# Binder mutations at an open sheet of a spore cortex-lytic protein

This site on a Bacillota spore cortex-lytic protein asks a binder to satisfy an exposed strand edge, scattered carboxylates and a partly hydrophobic sheet face all at once. The starting design, a 63-residue minibinder, pairs a short strand with the edge and lays two helices across the face. Every structure here is predicted, and every outcome rests on a computed assessment of the interface, not a measurement.

Target: MSATGYIQVRAYTSAAQYPLKNVAIVITATDGTAVAMRLTDQSGKIAPIPIPVPPLAESQSPDPAERPYAVVNLYAHLAGYEQTEAENLQVFAGTTTVQNLEMIPLSELPDQWDQSVVYDTPPQNL

Starting binder: QTRRYRSRDEDIEFLRRFLERIEQALRSGVEPAVDDGDDEDEAREIFLEVIEELERRLRRRAQ

Predicted structure:
């Protein structure tokens, strides 16, 4: 049996916390397989994306590589803003993982054309 | 969760990776979000524009 978790995005500008519409969102598995492509709506949100995840209560493997969650990567782009990536997002059964994307206009950053932002979620052991 | 900026080489690699992910998604038939009758063709065109912008940034960074 597999379970389901969800990914949600909230995209906004850091300067005014104004929601950002039409942010291009790509979600992939860790091997790069595409899972979803979305544009944010007028509230800066996407519809939550269902992600298949391992059932937590039945995963009693001695293998330390087996984990009770799914891992995905998220890429975001909006013209005039820094590019953003969220790496290693962890999705658990029955939960919604919310990625807040605080996007900074390129005009507010020195040499921002040479920079992008990474949100990195380290692995968790419970 | 940690937040950091990339070095120049990391940014070049990120731009290549992001570009590849969009192109692969479009080729494999992952449809851009179509909810409540939103125009799928319009969403696809926006992602094609993202590809062009990423290519431009990659060329600029690689110089």
């Amino acid at each position: 049996m597999s379970a389901t978790g969800y990914i949600q995005v909230r995209a906004y500008t850091s300067a005014a916390q104004y929601p950002l519409k039409n942010v291009a969102i790509v979600i992939t598995a860790t091997d790069g397989t595409a899972v979803a492509m979305r544009l944010t709506d007028q509230s800066g949100k996407i519809a939550p994306i269902p992600i298949p995840v391992p059932p937590l209560a039945e995963s009693q493997s001695p293998d330390p590589a087996e984990r009770p969650y799914a891992v995905v990567n998220l890429y975001a782009h909006l013209a005039g803003y820094e590019q953003t990536e969220a790496e290693n997002l962890q999705v658990f059964a029955g939960t919604t993982t919310v990625q807040n994307l605080e996007m900074i206009p390129l005009s507010e950053l020195p040499d921002q054309w040479d920079q992008s932002v990474v949100y990195d979620t380290p692995p968790q052991n419970l | 969760q940690t937040r950091r900026y990339r070095s120049r080489d990391e940014d070049i690699e990120f731009l290549r990776r992001f570009l590849e992910r969009i192109e692969q998604a479009l080729r494999s038939g992952v449809e851009p979000a179509v909810d409540d009758g939103d125009d799928e063709d319009e969403a696809r065109e926006i992602f094609l524009e993202v590809i062009e912008e990423l290519e431009r940034r990659l060329r600029r960074r690689a110089q």

Each variant is built on the incumbent, the best design so far. Mutated residues belong to the binder, and the partners they touch belong to the target.

## Tyr5 to Arg, Asp11 to Glu, Arg61 to Leu

Tyr5, on the binder strand, lies against target Gln115 and Val117. In the helices, Asp11 hydrogen-bonds to Ser116 and Arg61 pairs with Asp114. The predicted verdict is an equivalent binder, so the starting design stays. Arg5 gains a salt bridge to Glu82, Glu11 keeps the hydrogen bond and Leu61 loses contact, so one ion pair may offset another.

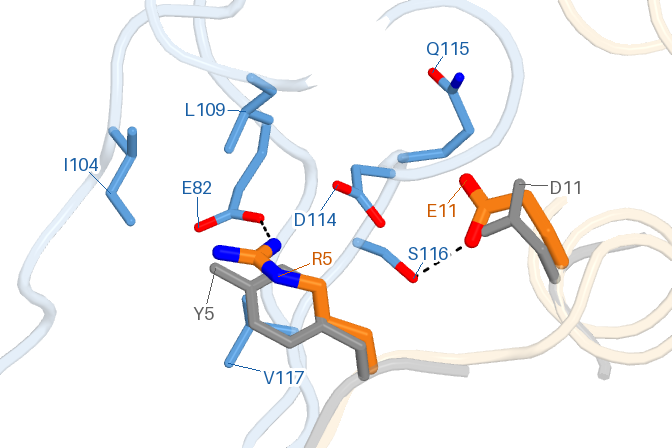
Tyr5 to Arg and Asp11 to Glu near Glu82, Gln115 and Ser116, with old side chains gray, new ones orange and target residues blue. Dashes in these pictures mark polar contacts in a single prediction; the description keeps to bonds found in a majority of the models.

## Val50 to Asp, Arg61 to Met

In the second helix, Val50 touches target His77 and Arg61 pairs with Asp114. With these mutations, predicted affinity decreases. Asp50 still meets His77, but Met61 forms no salt bridge. That loss and the cost of desolvating a carboxylate may both contribute.

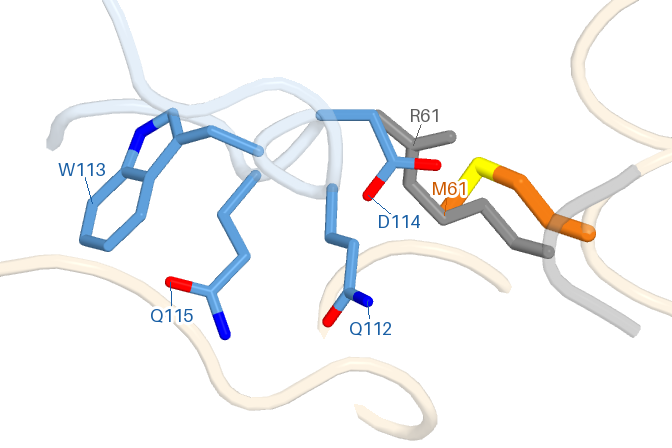
Arg61 to Met near target Trp113 and Asp114.

## Gln1 to Lys, Arg17 to Leu, Arg57 to Leu

Gln1 hydrogen-bonds to target Gln99 and Thr121, Arg17 to Tyr75, and Arg57 to Gln83. Arg17 also pairs with Glu85. Modelled binding comes out about equal to the incumbent's. These polar links vanish, but Leu17 rests on Tyr75, and added helix packing may compensate.

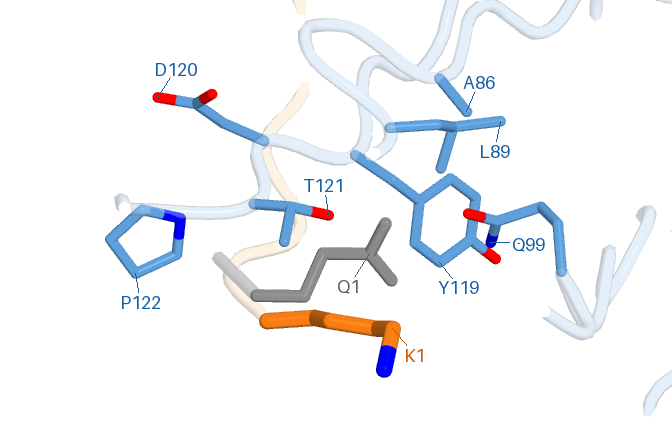
Gln1 to Lys near target Gln99 and Thr121.

## Gln1 to Asn, Arg17 to Asn, Phe18 to Leu, Phe47 to Met

Gln1 and Arg17 make the polar links just described. Phe18 covers target Val26 and Tyr75 through His77, while Phe47 covers Ala24 and Met37 through Leu39. The predicted verdict is an impaired binder. Asn1 keeps the hydrogen bonds, Asn17 disengages, Leu18 retains only Tyr75 and Met47 only Ala24. Thinner coverage of the sheet is a plausible cause.

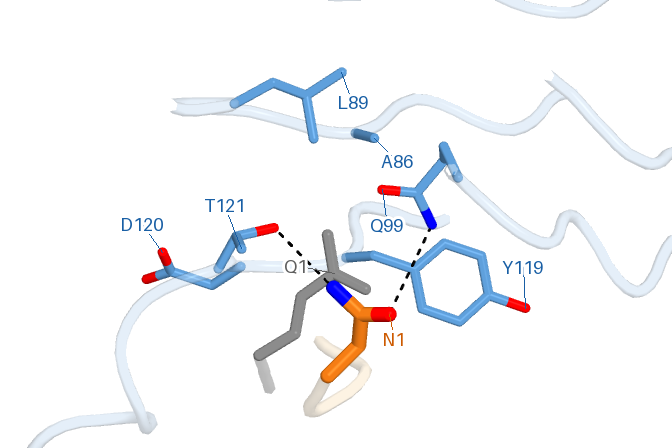
Gln1 to Asn near target Gln99, Tyr119 and Thr121.

## Phe18 to Met, Arg21 to Lys

In the first helix, Phe18 sits on the sheet and Arg21 touches target Thr28, Gly32 and Tyr75. Affinity is expected to fall with this pair. Met18 reaches only Tyr75 and Lys21 only Gly32, suggesting that too much neighboring packing goes at once.

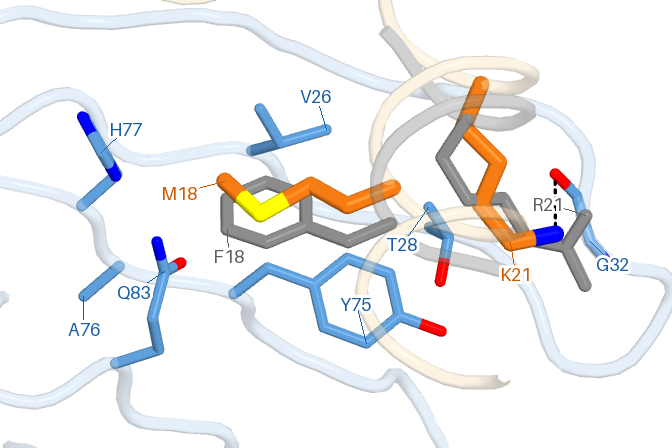
Phe18 to Met and Arg21 to Lys near target Thr28, Gly32 and Tyr75.

## Arg3 to Val, Ala43 to Leu

Arg3 bridges target Glu82 and Glu102 and lies along Val117 and Tyr119, while Ala43 grazes Leu39. Computed binding comes out weaker than the incumbent's. Leu43 now rests on Leu39, but Val3 keeps only Tyr119. The shortened strand side chain probably costs more than the helix gains.

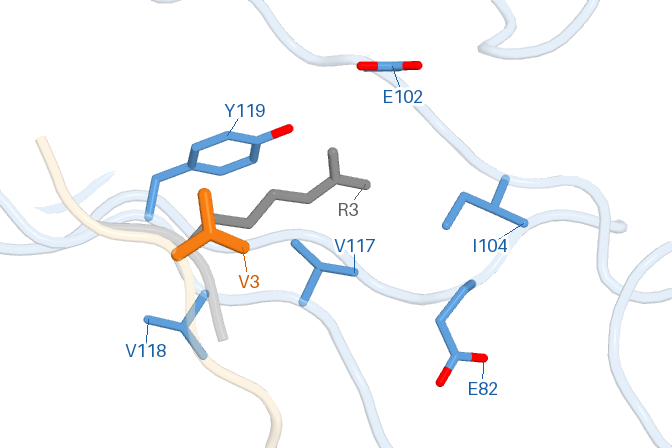
Arg3 to Val near target Glu82, Glu102 and Tyr119.

## Val50 to Leu, Arg61 to Leu

Val50 contacts target His77, and Arg61 pairs with Asp114. The model's verdict is an impaired binder. Leu50 stays on His77, but binder Glu53 leaves it, and the Asp114 salt bridge goes. Since Leu61 appears in an earlier neutral variant, extra bulk at position 50 is a reasonable suspect.

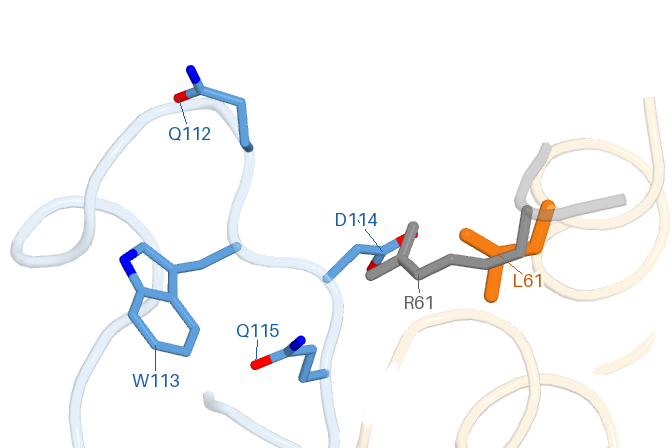
Arg61 to Leu near target Trp113 and Asp114.

## Arg3 to Lys, Arg21 to Leu

Arg3 pairs with target Glu82 and Glu102, and Arg21 lies over Thr28, Gly32 and Tyr75. Predicted affinity stays put. Lys3 loses the salt bridges but still covers Val117 and Tyr119, while Leu21 meets Val26, Thr28, Ala34 and Tyr75. Broader nonpolar contact may balance the lost ion pairs.

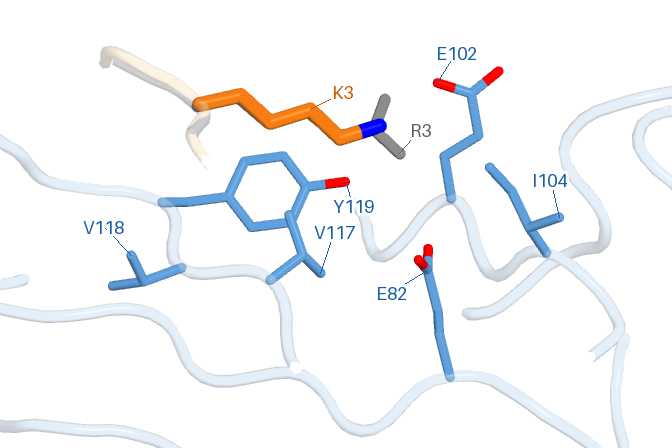
Arg3 to Lys near target Glu82, Val117 and Tyr119.

## Tyr5 to Arg, Arg57 to Gln

Tyr5 touches target Gln115 and Val117, and Arg57 hydrogen-bonds to Gln83. Modelled binding comes out stronger, and this variant becomes the incumbent. Arg5 pairs with Glu82, bonds to the Gln115 backbone and reaches Leu109 and Trp113, while Gln57 keeps the Gln83 bond. Arginine's length and charge seem to suit this spot, though its earlier neutral showing suggests the accompanying mutations matter.

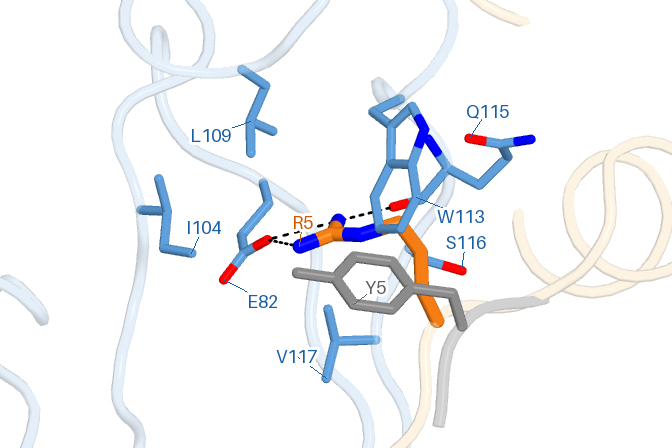
Tyr5 to Arg near target Glu82, Leu109 and Trp113.

## Gln1 to Glu, Arg4 to Val, Arg6 to Glu, Glu53 to Asp

Gln1 bonds to target Gln99 and Thr121, and Glu53 touches His77. Arg4 and Arg6 pair their backbones with Val118 and Ser116, with Arg6 also bridging Glu85 and Glu87. The predicted verdict is an impaired binder. Asp53 gains a hydrogen bond to His77, but the strand pairing comes apart, plausibly because the acidic surface repels the new glutamates.

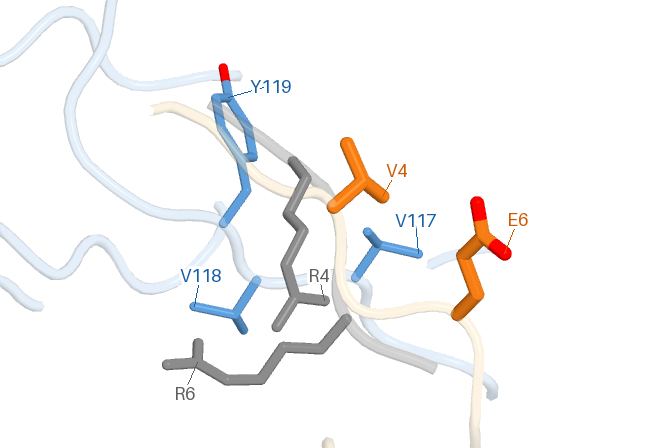
Arg6 to Glu and Arg4 to Val near target Val117, Val118 and Tyr119, with the old binder overlaid on the new pose.

## Arg5 to Lys, Arg21 to Glu, Glu31 to Asp, Phe47 to Tyr

Arg5 pairs with target Glu82, Arg21 touches Thr28 and Tyr75, Glu31 skims Met37, and Phe47 covers the patch around Ala24. Affinity is predicted to decrease. Glu21 and Tyr47 add hydrogen bonds, but Lys5 loses the arginine's contacts. The new bonds may merely replace bonds to water, leaving that loss unpaid.

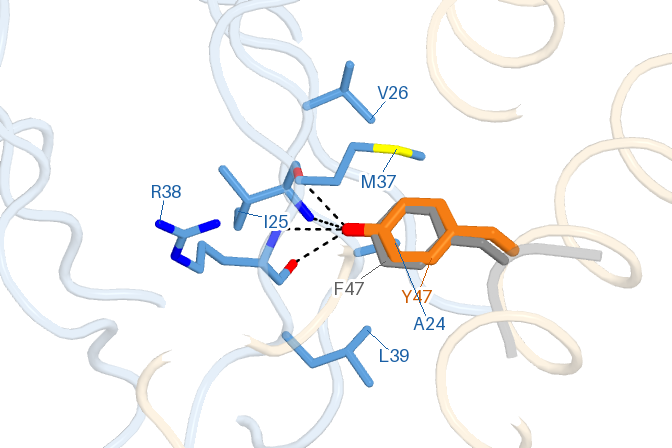
Phe47 to Tyr near target Ala24, Ile25 and Arg38.

## Arg5 to Leu, Gln24 to Glu, Ser28 to Arg, Ala33 to Glu

Arg5 engages target Glu82, while Gln24 and Ser28 brush the loop around Thr33. Ala33, in the binder's loop, makes backbone bonds to Met37 and Leu39. Computed binding comes out weaker than the incumbent's. Leu5 keeps only Gln115, Glu24 and Arg28 have no lasting partner, and Glu33 gains a salt bridge to Arg38 but drops the Leu39 bond. The losses at positions 5 and 33 probably dominate.

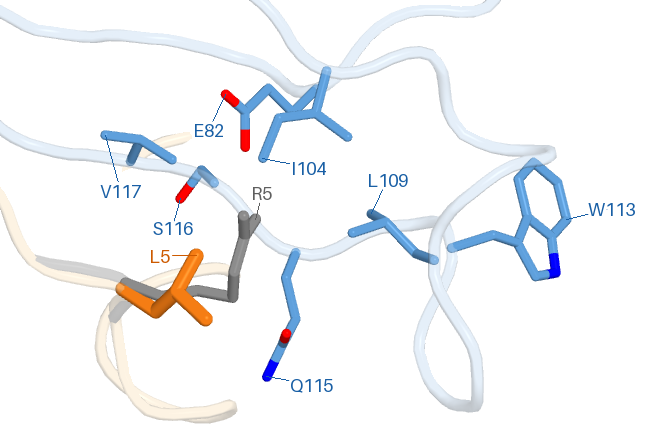
Arg5 to Leu near target Glu82 and Gln115.

## Thr2 to Arg, Asp11 to Leu, Phe14 to Val, Ser28 to Arg

Thr2 pairs its backbone with target Asp120, Asp11 bonds to Ser116, Phe14 covers Tyr75, Gln83, Glu85 and Ser116, and Ser28 grazes Ala34. The predicted verdict is an improved binder, and all four mutations carry forward. Arg2 adds a salt bridge to Asp120, and Leu11 settles against Gln83, Asp114 and Gln115. Val14 keeps Glu85, and Arg28 skims Thr33. Better charge complementarity may explain the gain, though no mutation is isolated.

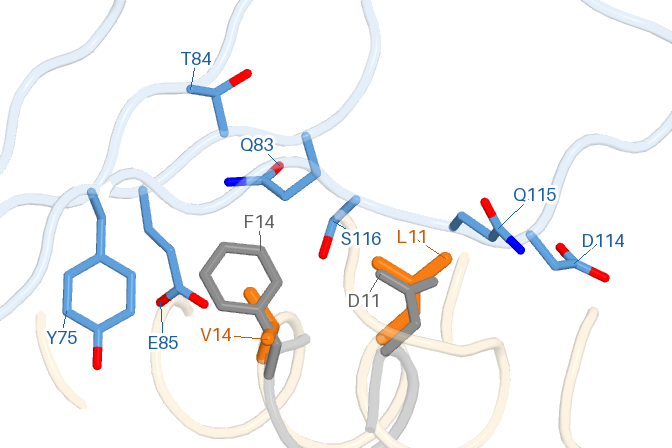
Phe14 to Val and Asp11 to Leu near target Gln83, Glu85 and Asp114.

## Arg4 to Lys, Ile22 to Val, Ala25 to Val, Leu54 to Ile

Arg4 pairs with target Val118 and Ala25 touches Met37. Ile22 lightly meets Val26 and Met37, as Leu54 does His77 and Gln83. Affinity is expected to drop. Lys4 preserves the pairing, both valines contact Met37 and Ile54 rests on His77, so the contacts offer no clear explanation.

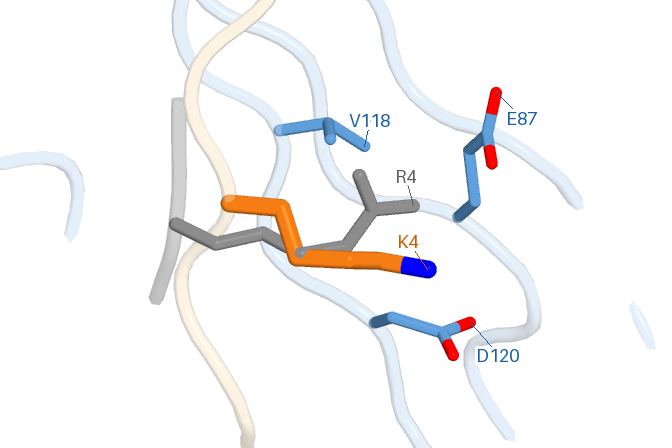
Arg4 to Lys near target Glu87 and Val118.

## Phe18 to Met

Phe18 now spans target Val26, Tyr75, Ala76, His77 and Gln83. With methionine, modelled binding comes out stronger, making this the incumbent. Met18 touches just Tyr75 and His77, while binder Ile22 settles onto target Val26 and Met37. A flexible side chain may let the helix seat better. The earlier loss with Met18 involves Lys21 and a different background, so context appears to matter.

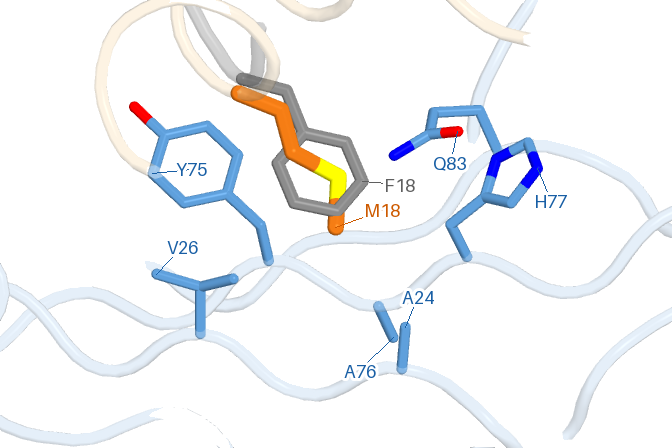
Phe18 to Met near target Val26, Tyr75 and His77.

## Leu19 to Ala, Val34 to Ser, Asp35 to Asn

Leu19 has no lasting target contact. In the binder's loop, Val34 touches Leu39 and Asp35 sits close to Asp41. The predicted verdict is an improved binder, which becomes the incumbent. Ala19 remains out of contact and Ser34 only grazes Leu39, but Asn35 hydrogen-bonds to Asp41 and meets target Ile46 and Ala47. Turning repulsion into a hydrogen bond is the likeliest benefit, although it is not tested alone.

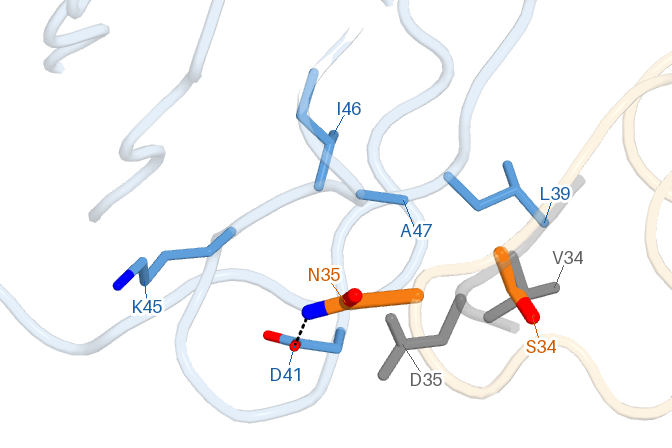
Asp35 to Asn and Val34 to Ser near target Leu39 and Asp41.

## Arg61 to Asn

Near the binder's C terminus, Arg61 pairs with target Asp114 and bonds to the Trp113 backbone. With asparagine, predicted affinity decreases. Asn61 loses both links, presumably for lack of reach and charge.

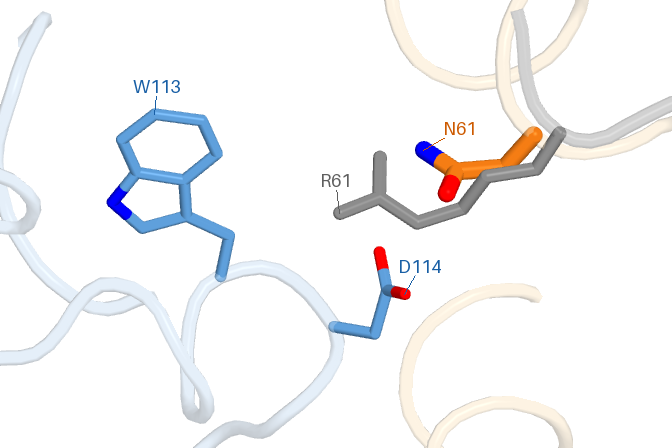
Arg61 to Asn near target Trp113 and Asp114.

## Arg8 to Lys, Leu11 to Val, Val14 to Asn, Ala33 to Pro

Arg8 holds target Asp114 by backbone and side chain, Leu11 and Val14 both touch Gln83, and Ala33 bonds to the Met37 and Leu39 backbone. Computed binding comes out far weaker than the incumbent's. Lys8 keeps the salt bridge without the backbone bond, Val11 and Asn14 leave Gln83, and Pro33 loses both backbone bonds. Proline has no amide hydrogen to donate, making it a strong suspect among the four.

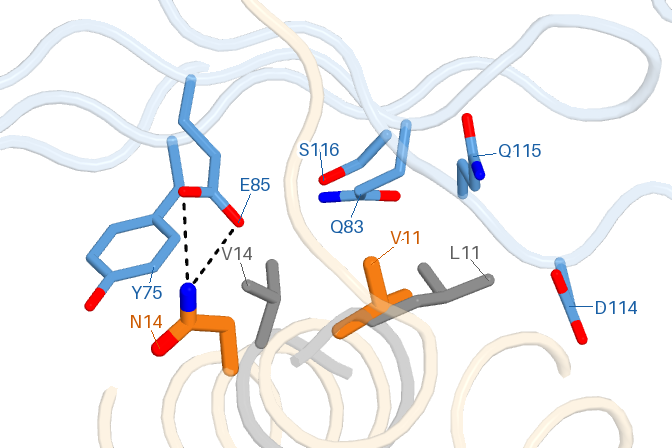
Leu11 to Val and Val14 to Asn near target Gln83, Glu85 and Gln115.

## Arg2 to Glu, Arg6 to Ser, Glu31 to Thr, Ala33 to Lys

Arg2 pairs with target Asp120, and Arg6 with Glu85 and Glu87. Glu31 skims Met37, and Ala33 bonds to Met37 and Leu39. Affinity is expected to hold steady, and the incumbent remains. The salt bridges go, Thr31 stays peripheral and Lys33 approaches the like-charged Arg38. Backbone pairing survives at positions 2, 6 and 33, however, and Ser6 adds hydrogen bonds to Gln115 and Ser116, which may compensate.

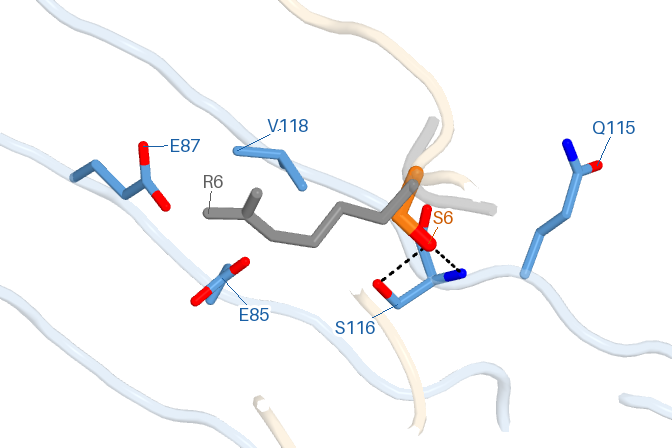
Arg6 to Ser near target Glu85, Glu87 and Ser116.

## The resulting design

The best design is the variant that adds Ala19, Ser34 and Asn35. It also carries Arg2, Arg5, Leu11, Val14, Met18, Arg28 and Gln57. Its predicted binding is far better than the starting design's, and its interface is modelled with confidence.

Final binder: QRRRRRSRDELIEVLRRMAERIEQALRRGVEPASNDGDDEDEAREIFLEVIEELERQLRRRAQ

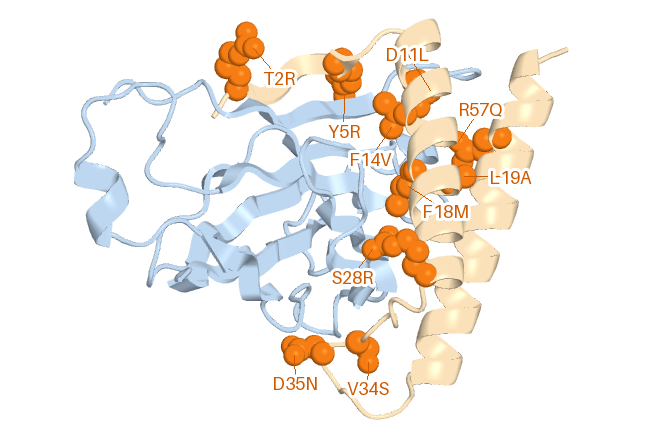
The final complex, with the target pale blue, the binder pale orange and the mutated side chains as orange spheres.

## What this target wants

The predictions favor intact backbone pairing in two places: binder positions 2, 4 and 6 along target Asp120, Val118 and Ser116, and binder position 33 against Met37 and Leu39. They also favor a mostly basic strand, with a long side chain at position 3 and arginine at 5 facing target Glu82, plus arginine at 61 beside Asp114. Some salt bridges appear dispensable when other contacts replace them.

Across the sheet, the favored design uses nonpolar side chains at binder positions 11, 14, 18, 22, 47 and 50, with methionine preferred at 18 in the later background. A neutral amide at 35 appears to suit target Asp41.

The predictions disfavor variants with several added acids on the strand, proline at 33, lysine or leucine at 5, aspartate or leucine at 50, or reduced packing at several sheet contacts together. These warnings come from combined mutations, so they are less certain than the predicted cost of changing binder Arg61 to Asn.